The target is a pentapeptide repeat-containing protein from Alphaproteobacteria.

Target sequence: MHTIAKHHEEVLDLSGAFIRRTNLDGANLAKANLTGADCTNVSFRGANFSGAILDGTILRGADLSDAIGLDKAQLSKAIIDKSTVLPNYLR

Starting binder sequence: MSKKRSEEEIKRIEKRFREFLKKNAGFLESKEGIREFIKRSREFLKEFLDDEEVREEYDEFVDFLEKHPVMSANQKVELIKRFNRLMKAVQ

Structure prediction before any mutation:
């Protein structure tokens, strides 16, 4: 093993990203930085949010049904409203 | 070469990037469309490609597109990440 080919396990930086109306069902967003991202009307059904940073993330109209690893502390920092669909364990 | 832009210029650049993606995202749905998307993106970024950081990021973005002509949900997340990095490099 001669090459020092390394670490591809970097944090997924989506801060400020414009994502709107995309289907990301089942996506792995574990530990992703979604600070300030615009996720309006995105489908995240079954997506993994374990350790994801949601500070200021816009989730209006987003579908978080069956999302994995999401907790109330994360959501308290996000921008949600009545149109945001939460997983049953956070209702 | 300075990239210290005013807040107004940054907002204008961000709007242009979002409009480009919105207008051209349909090309990303087929293998044939990827080539057209790359062509259009190069023209869109022409004025910024003198900057080495922007050029390096763009080369990586194109390489990603050429390797993934049909994208899973996780590859869509990676595309969004790379497009966002490109936008920030221009700023």
């Amino acid at each position: 093993m001669h090459t020092i080919a390394k670490h591809h396990e970097e944090v997924l930086d989506l801060s400020g990203a414009f994502i709107r109306r995309t289907n990301l069902d089942g996506a792995n967003l574990a530990k992703a930085n979604l600070t300030g991202a615009d996720c309006t009307n995105v489908s995240f059904r079954g997506a993994n949010f374990s350790g994801a940073i949601l500070d200021g993330t816009i989730l209006r109209g987003a579908d978080l049904s069956d999302a994995i690893g999401l907790d109330k502390a994360q959501l308290s920092k996000a921008i949600i409203d009545k149109s945001t669909v939460l997983p049953n364990y956070l209702r | 070469m300075s990239k210290k832009r005013s807040e107004e210029e940054i907002k204008r650049i961000e709007k242009r990037f979002r409009e480009f993606l919105k207008k051209n995202a349909g090309f990303l749905e087929s293998k044939e469309g990827i080539r057209e998307f790359i062509k259009r993106s190069r023209e869109f970024l022409k004025e910024f490609l003198d900057d080495e950081e922007v050029r390096e990021e763009y080369d990586e973005f194109v390489d990603f597109l050429e390797k993934h002509p049909v994208m899973s949900a996780n590859q869509k997340v990676e595309l969004i990440k790379r497009f966002n990095r490109l936008m920030k490099a221009v700023q």

All structures and binding outcomes here are computed predictions, and none has been measured.

## Binder positions 18 and 22

Does a mutant with Arg18→Lys and Lys22→Glu retain, exceed or fall short of the starting binder's predicted binding? It far exceeds it.

Both changes lie in the binder's first helix. Lys18 rests against the target's Phe18, as the arginine did. Lys22 had no stable contact, whereas Glu22 touches that same ring and forms a salt bridge with the target's Arg20. Replacing a positive charge with a negative one beside an arginine probably helps, although the two changes are not tested separately. This mutant becomes the template, the design on which further changes are made.

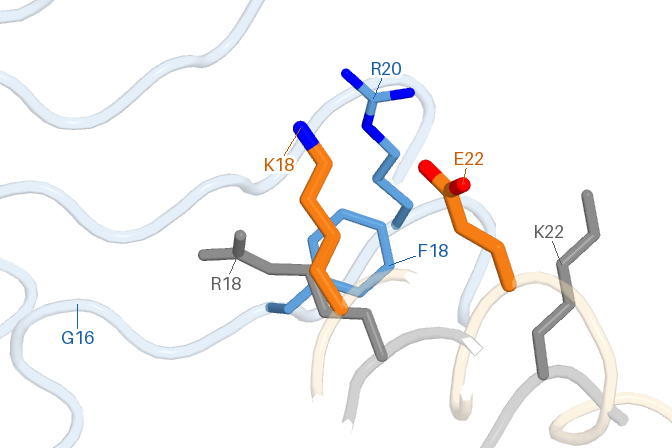
Arg18→Lys and Lys22→Glu near the target's Gly16, Phe18 and Arg20, with old side chains in gray, new ones in orange and target residues in blue. These views use one predicted model apiece and draw its polar contacts as dashes; the text goes by what most predictions agree on, which may be fewer bonds.

## Binder positions 80 and 88

Do Ile80→Leu and Lys88→Met leave predicted binding unchanged? No, it drops sharply.

The mutant cannot be placed reliably on the target, so only the old contacts offer clues. In the binder's fourth helix, Ile80 fits against the target's Ile19 and Leu24, while Lys88 pairs with the target's Asp13 and hydrogen-bonds to the side chain and backbone of Ser15. Methionine cannot replace those polar bonds, and leucine branches differently from isoleucine. Either could matter, and the template stays.

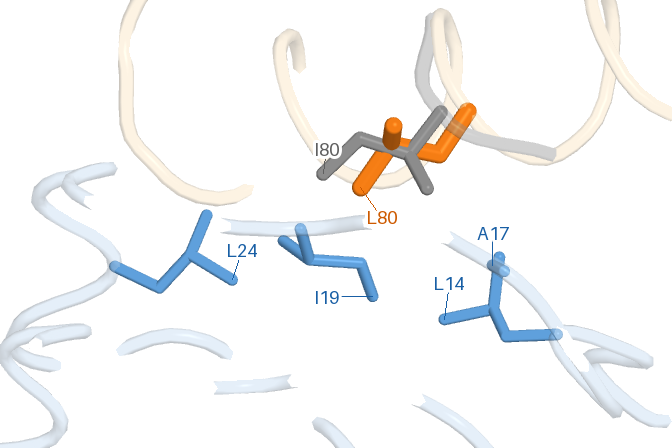
Ile80→Leu beside the target's Leu14, Ala17, Ile19 and Leu24.

## Binder positions 81 and 85

Should a mutant with Lys81→Arg and Arg85→Lys be considered a downgrade from the template? No, it is predicted to be essentially a lateral move.

Both changes preserve a positive charge in the fourth helix. Arg81 lies against the target's Leu12 and Leu14 just as lysine does, presumably through the hydrocarbon stretch the two share. Neither residue at binder position 85 holds a lasting contact. The changes are not kept.

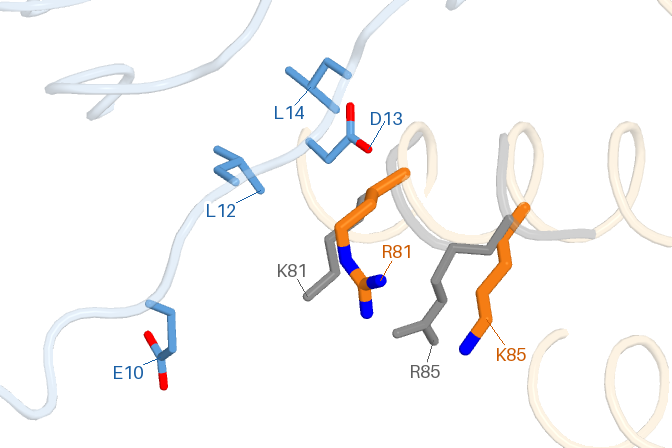
Lys81→Arg and Arg85→Lys, with the target's Glu10, Leu12, Asp13 and Leu14.

## Binder positions 74 and 81

Is a mutant with Asn74→Gln and Lys81→Val better, worse or the same at binding the target? It is predicted to be about the same.

Gln74 keeps the hydrogen bond to the backbone of the target's Asn28 and also leans on that residue. Val81 still reaches the target's Leu12 and Leu14, suggesting that this position supplies nonpolar surface and can do without a charge. The binder's Lys88 loses its bond to the target's Ser15 backbone, with no evident net cost. The template remains.

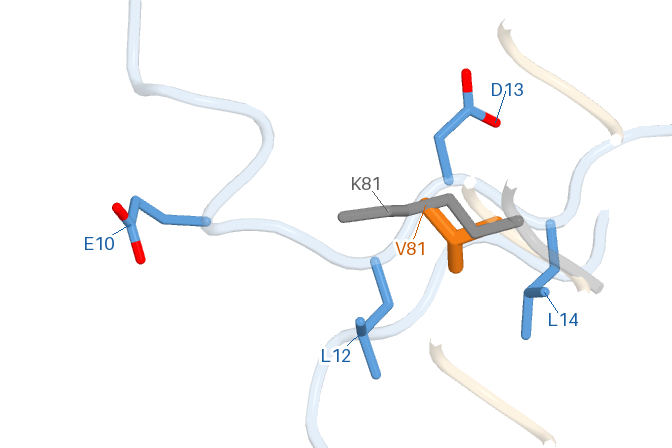
Lys81→Val near the target's Glu10, Leu12, Asp13 and Leu14.

## Binder positions 56 and 88

With Glu56→Asp and Lys88→Glu, is the template's predicted binding retained, exceeded or missed? It is missed by a wide margin.

No dependable complex emerges. Glu56, in the binder's third helix, has no regular partner on the target, which makes position 88 the likelier cause. Glutamate there would face the target's Asp13 with a like charge, replacing attraction with repulsion, and could not donate lysine's hydrogen bonds to Ser15. Both changes are dropped.

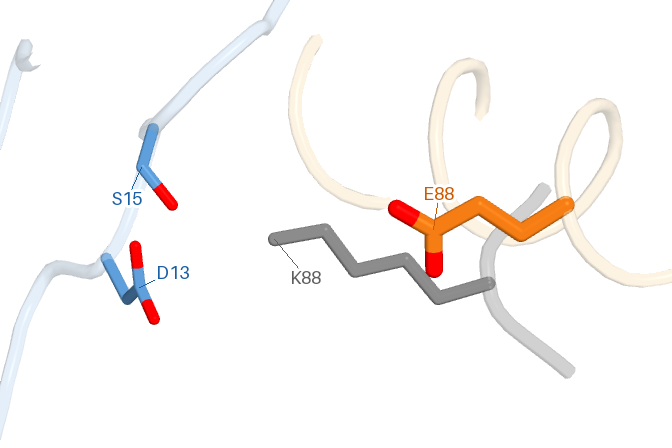
Lys88→Glu beside the target's Asp13 and Ser15.

## Binder positions 21 and 22

Is predicted binding unaffected by Leu21→Gly and Glu22→Asp? No, it goes down.

Glycine gives up the contact that the binder's Leu21 makes with the target's Phe18, and it also tends to loosen helices. Asp22 still touches the ring but, one carbon shorter than glutamate, no longer pairs with the target's Arg20. Farther away, the binder's Lys88 loses both bonds to the target's Ser15. Any of these losses may contribute, and the template is unchanged.

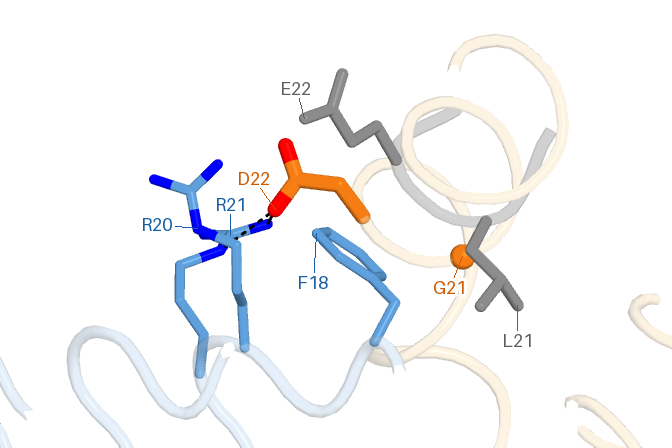
Leu21→Gly and Glu22→Asp near the target's Phe18, Arg20 and Arg21.

## Binder positions 73 and 80

Would Ala73→Phe with Ile80→Tyr count as a downgrade? Yes, the prediction is a large one.

The mutant finds no convincing position on the target. In the template, the small Ala73 sits against the target's Leu24 and Ala27, and Ile80 against Ile19 and Leu24. Two aromatic rings may be too bulky for this face of the fourth helix, and tyrosine also brings a hydroxyl group to a nonpolar patch. Neither change is kept.

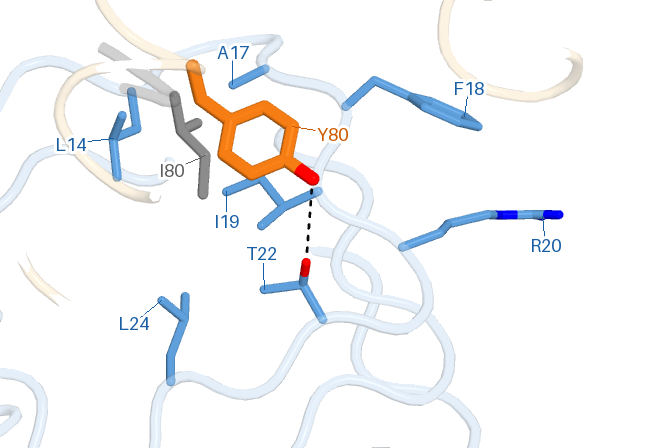
Ile80→Tyr among target residues including Leu14, Ala17, Ile19 and Leu24.

## Binder positions 18 and 81

Do Lys18→Glu and Lys81→Leu make predicted binding better, worse or the same? They make it worse.

The binder's Glu18 still contacts the target's Phe18, but it places a negative charge near the target's Asp38, a plausible source of repulsion. Leu81 touches the target's Leu14 but misses Leu12, and the binder's Lys88 loses its bond to the Ser15 backbone. Charge and packing could both be involved, and the template stands.

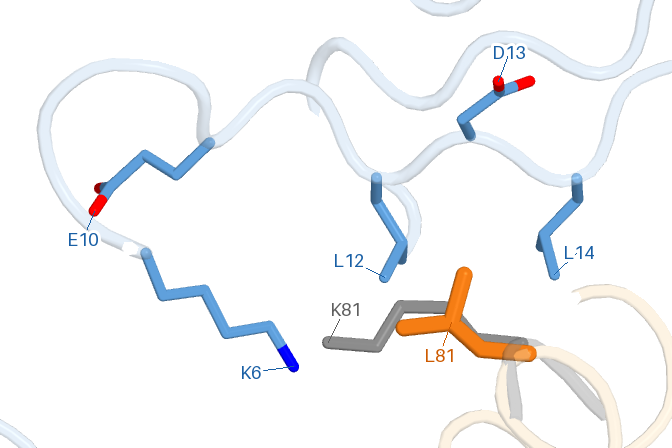
Lys81→Leu with the target's Lys6, Glu10, Leu12, Asp13 and Leu14.

## Binder positions 22 and 85

Does a mutant with Glu22→Asp and Arg85→Tyr match, exceed or fall short of the template's predicted binding? It falls far short.

Asp22 leaves the target's Phe18 and Arg20, forming a salt bridge and a backbone hydrogen bond with Arg21 instead. Tyr85, unlike the arginine, reaches the target's Lys6, which also gains salt bridges to the binder's Glu57 and Glu60. Meanwhile the binder's Lys88 loses both bonds to the target's Ser15. The new contacts apparently do not make up for the old ones, though they hardly explain so large a drop. The mutant is set aside.

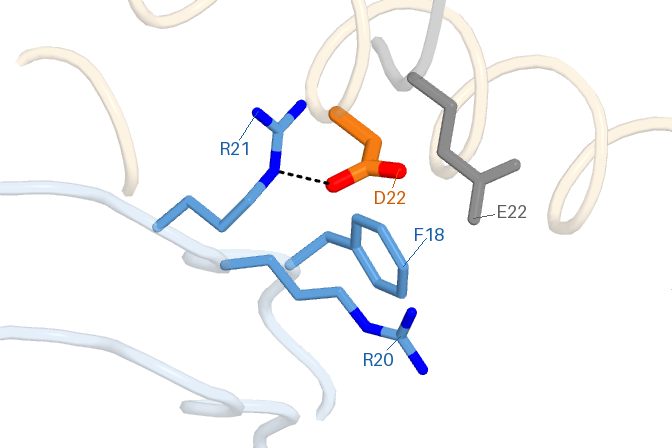
Glu22→Asp beside the target's Phe18, Arg20 and Arg21.

## Binder positions 73 and 80 again

Do Ala73→Ile and Ile80→Lys leave predicted binding as it is? No, it falls steeply.

The binding arrangement becomes uncertain. Isoleucine needs more room than alanine beside the target's Leu24 and Ala27, and lysine would bring a charge against the nonpolar Ile19 and Leu24. Crowding and the cost of burying a charge are both reasonable explanations, but this pair cannot separate them. The template stays.

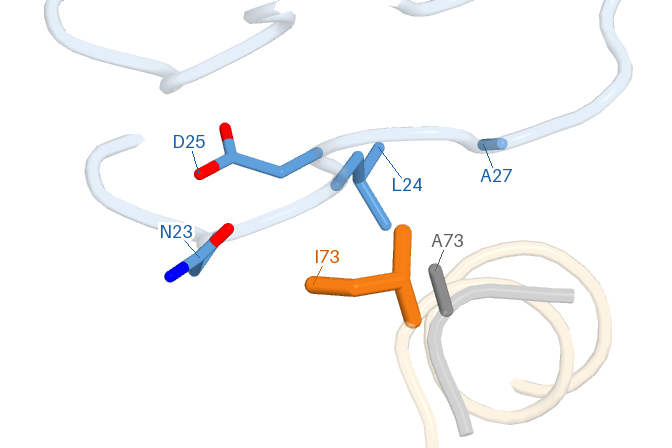
Ala73→Ile, with the mutant laid onto the template's pose, near the target's Asn23, Leu24, Asp25 and Ala27.

## Binder positions 18 and 84

Is a mutant with Lys18→Leu and Asn84→Met a step down from the template? Yes, it is predicted to be a long step down.

The binder's Leu18 keeps contact with the target's Phe18, but its Leu21 no longer does. In the fourth helix, Met84 still touches the target's Ala17 but lacks the amide with which asparagine bonds to the Ser15 backbone. The binder's Lys88 also lets go of Ser15. Exposed backbone needs polar partners, so these losses may explain much of the decline. Neither change is carried forward.

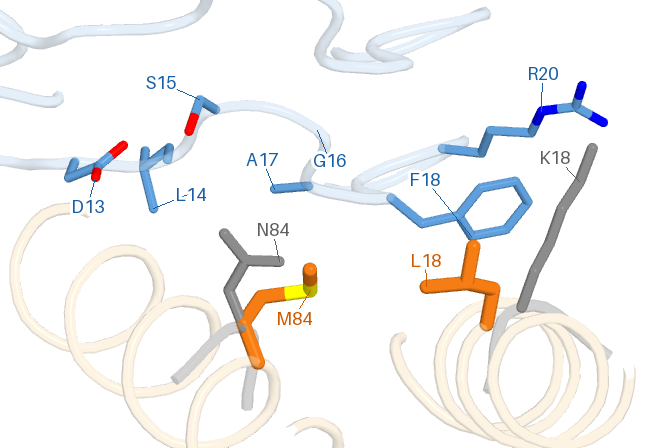
Lys18→Leu and Asn84→Met near target residues including Ser15, Ala17 and Phe18.

## Binder positions 21 and 22 again

Is a mutant with Leu21→Pro and Glu22→Pro expected to bind better, worse or the same? It is expected to bind far worse.

The prolines only graze the target's Arg21, and the old contacts from these positions to Phe18 and Arg20 disappear. The binder's Asn84 and Lys88 also lose their hydrogen bonds to the target's Ser15. Proline has no backbone hydrogen to donate, so two in a row probably distort the first helix and unsettle the wider interface. The template remains.

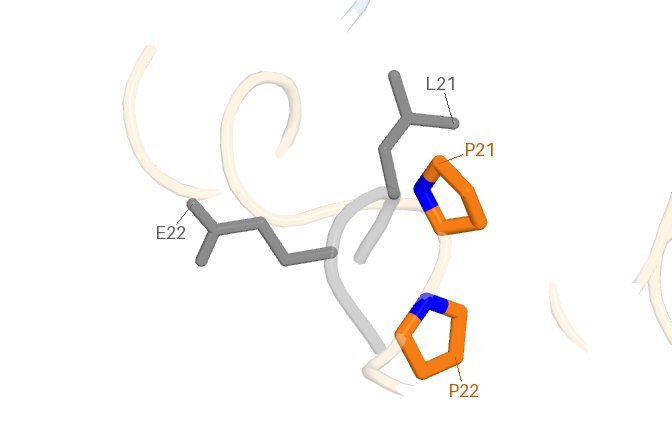
Leu21→Pro and Glu22→Pro, with the template laid onto the mutant's pose and no target residue near enough to draw.

## Binder positions 25 and 79

Does a mutant with Ala25→Lys and Leu79→Ala retain, exceed or fall short of the template's predicted binding? It exceeds it.

Ala25, in the first helix, makes no consistent contact, but the longer Lys25 hydrogen-bonds to the backbone of the target's Arg20 and Arg21. Those bonds seem to outweigh the nearby positive charge of Arg21, which now forms the salt bridge with the binder's Glu22. Position 79 stays off the interface with either residue, yet the nearby Val77 gains a contact with the target's Leu14, so an indirect contribution is possible. This mutant becomes the new template.

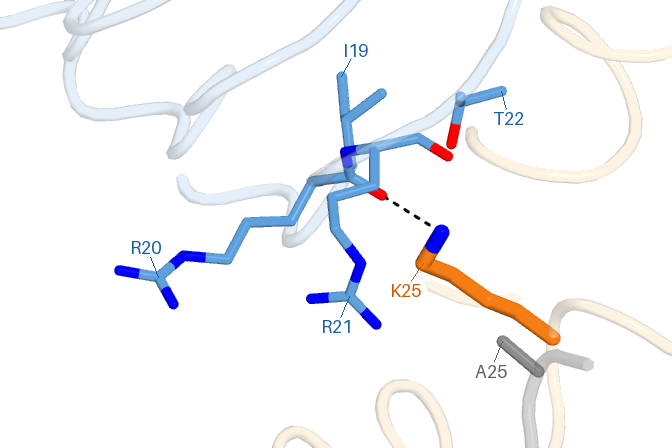
Ala25→Lys beside the target's Ile19, Arg20, Arg21 and Thr22.

## Binder positions 22 and 73

Do Glu22→Lys and Ala73→Leu leave the new template's predicted binding unchanged? No, it goes down greatly.

The mutant has no well-defined placement. Restoring lysine at binder position 22 removes the acidic partner of the target's Arg21 and adds positive charge near the binder's own Lys25. Leucine may also crowd the target's Leu24 and Ala27, in line with the other enlargements of Ala73, though none is tested alone. Both changes are discarded.

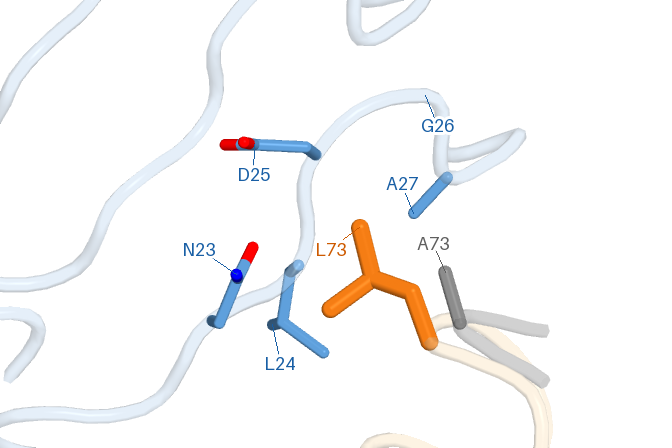
Ala73→Leu, with the mutant laid onto the template's pose, near target residues including Leu24, Asp25 and Ala27.

## Binder positions 22 and 77

Should Glu22→Phe with Val77→Met be regarded as a downgrade? Yes, a severe one is predicted.

No trustworthy complex is obtained. Phenylalanine cannot reproduce the salt bridge from Glu22 to the target's Arg21. Val77, in the fourth helix, nestles among the target's Leu12, Leu14, Leu24 and Leu29, and the longer methionine may not fit that cluster despite being nonpolar. The template is kept.

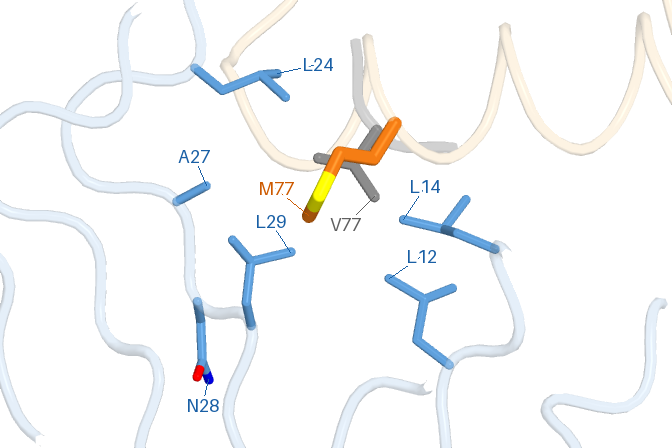
Val77→Met among target residues including Leu12, Leu14, Leu24 and Leu29.

## Binder positions 78 and 81

Are Glu78→Lys and Lys81→Ile better, worse or the same for predicted binding? They are about the same.

Binder position 78 has no persistent target contact with either charge. Ile81 covers the target's Leu12 and Leu14, as lysine, arginine and valine do. The binder's Ile80 picks up the target's Leu14 while Val77 loses Leu12, which looks like an even trade. The changes are not adopted.

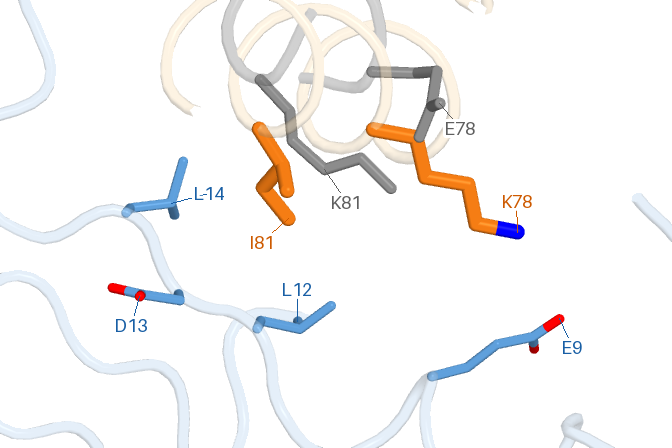
Glu78→Lys and Lys81→Ile, with the target's Glu9, Leu12, Asp13 and Leu14.

## Binder positions 21 and 77

With Leu21→Phe and Val77→Ile, does predicted binding equal, exceed or fall short of the template's? It falls short by a long way.

The binder's Phe21 only brushes the target's Phe18, against which leucine sits well. Ile77 reaches the same four target leucines as valine, but the binder's Ile80 loses the target's Leu24. The extra carbon at position 77 may nudge the helix out of place, though these modest contact differences do not fully explain the loss. The template stays.

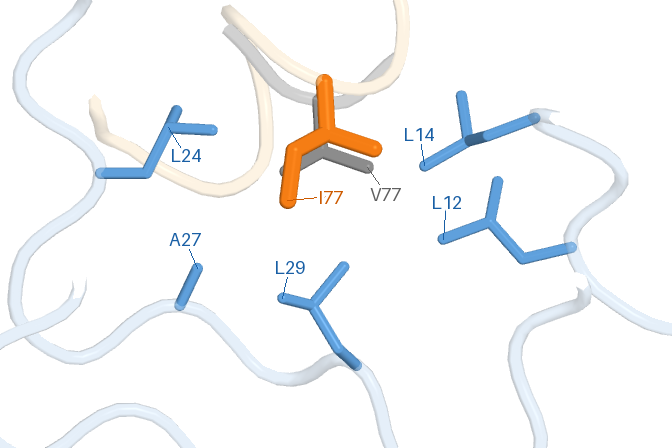
Val77→Ile beside the target's Leu12, Leu14, Leu24, Ala27 and Leu29.

## The overall best design

The best design carries Arg18→Lys, Lys22→Glu, Ala25→Lys and Leu79→Ala. Its interface is modelled with confidence, and it is predicted to bind far better than the starting binder.

Final binder sequence: MSKKRSEEEIKRIEKRFKEFLEKNKGFLESKEGIREFIKRSREFLKEFLDDEEVREEYDEFVDFLEKHPVMSANQKVEAIKRFNRLMKAVQ

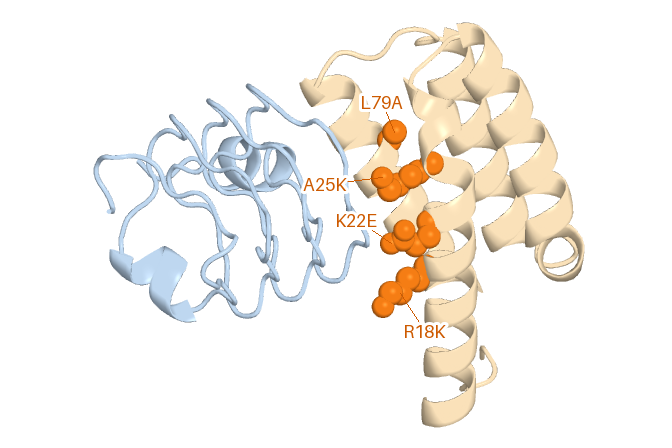
The whole final complex, with the target in pale blue, the binder in pale orange and side chains that differ from the start as orange spheres.

## What this target wants from a binder

The predictions favor two helices lying against the target's loops. On the binder's fourth helix, they favor compact nonpolar residues: Ala73 against the target's Leu24 and Ala27, Val77 in the leucine cluster, and Ile80 against Ile19 and Leu24. Position 81 is more forgiving, with lysine, arginine, valine or isoleucine covering the target's Leu12 and Leu14.

Around that core, they favor hydrogen-bonding side chains that reach the target's backbone. The binder's Asn74, or a glutamine there, meets Asn28, its Lys76 meets Asn23, and its Asn84 and Lys88 meet Ser15.

On the first helix, the favored arrangement has Lys18, Leu21 and Glu22 gathered around the target's Phe18. Glu22 also pairs with a target arginine, and Lys25 bonds to the backbone of the target's Arg20 and Arg21.

The predictions disfavor extra bulk at binder positions 73 and 77, replacement of Ile80, and acidic residues at 18 or 88, near the target's aspartates. They also disfavor losing the polar groups at 84 and 88, shortening or replacing Glu22, and putting glycine, proline or phenylalanine at 21. Because every mutant carries two changes, these preferences for single positions remain inferences.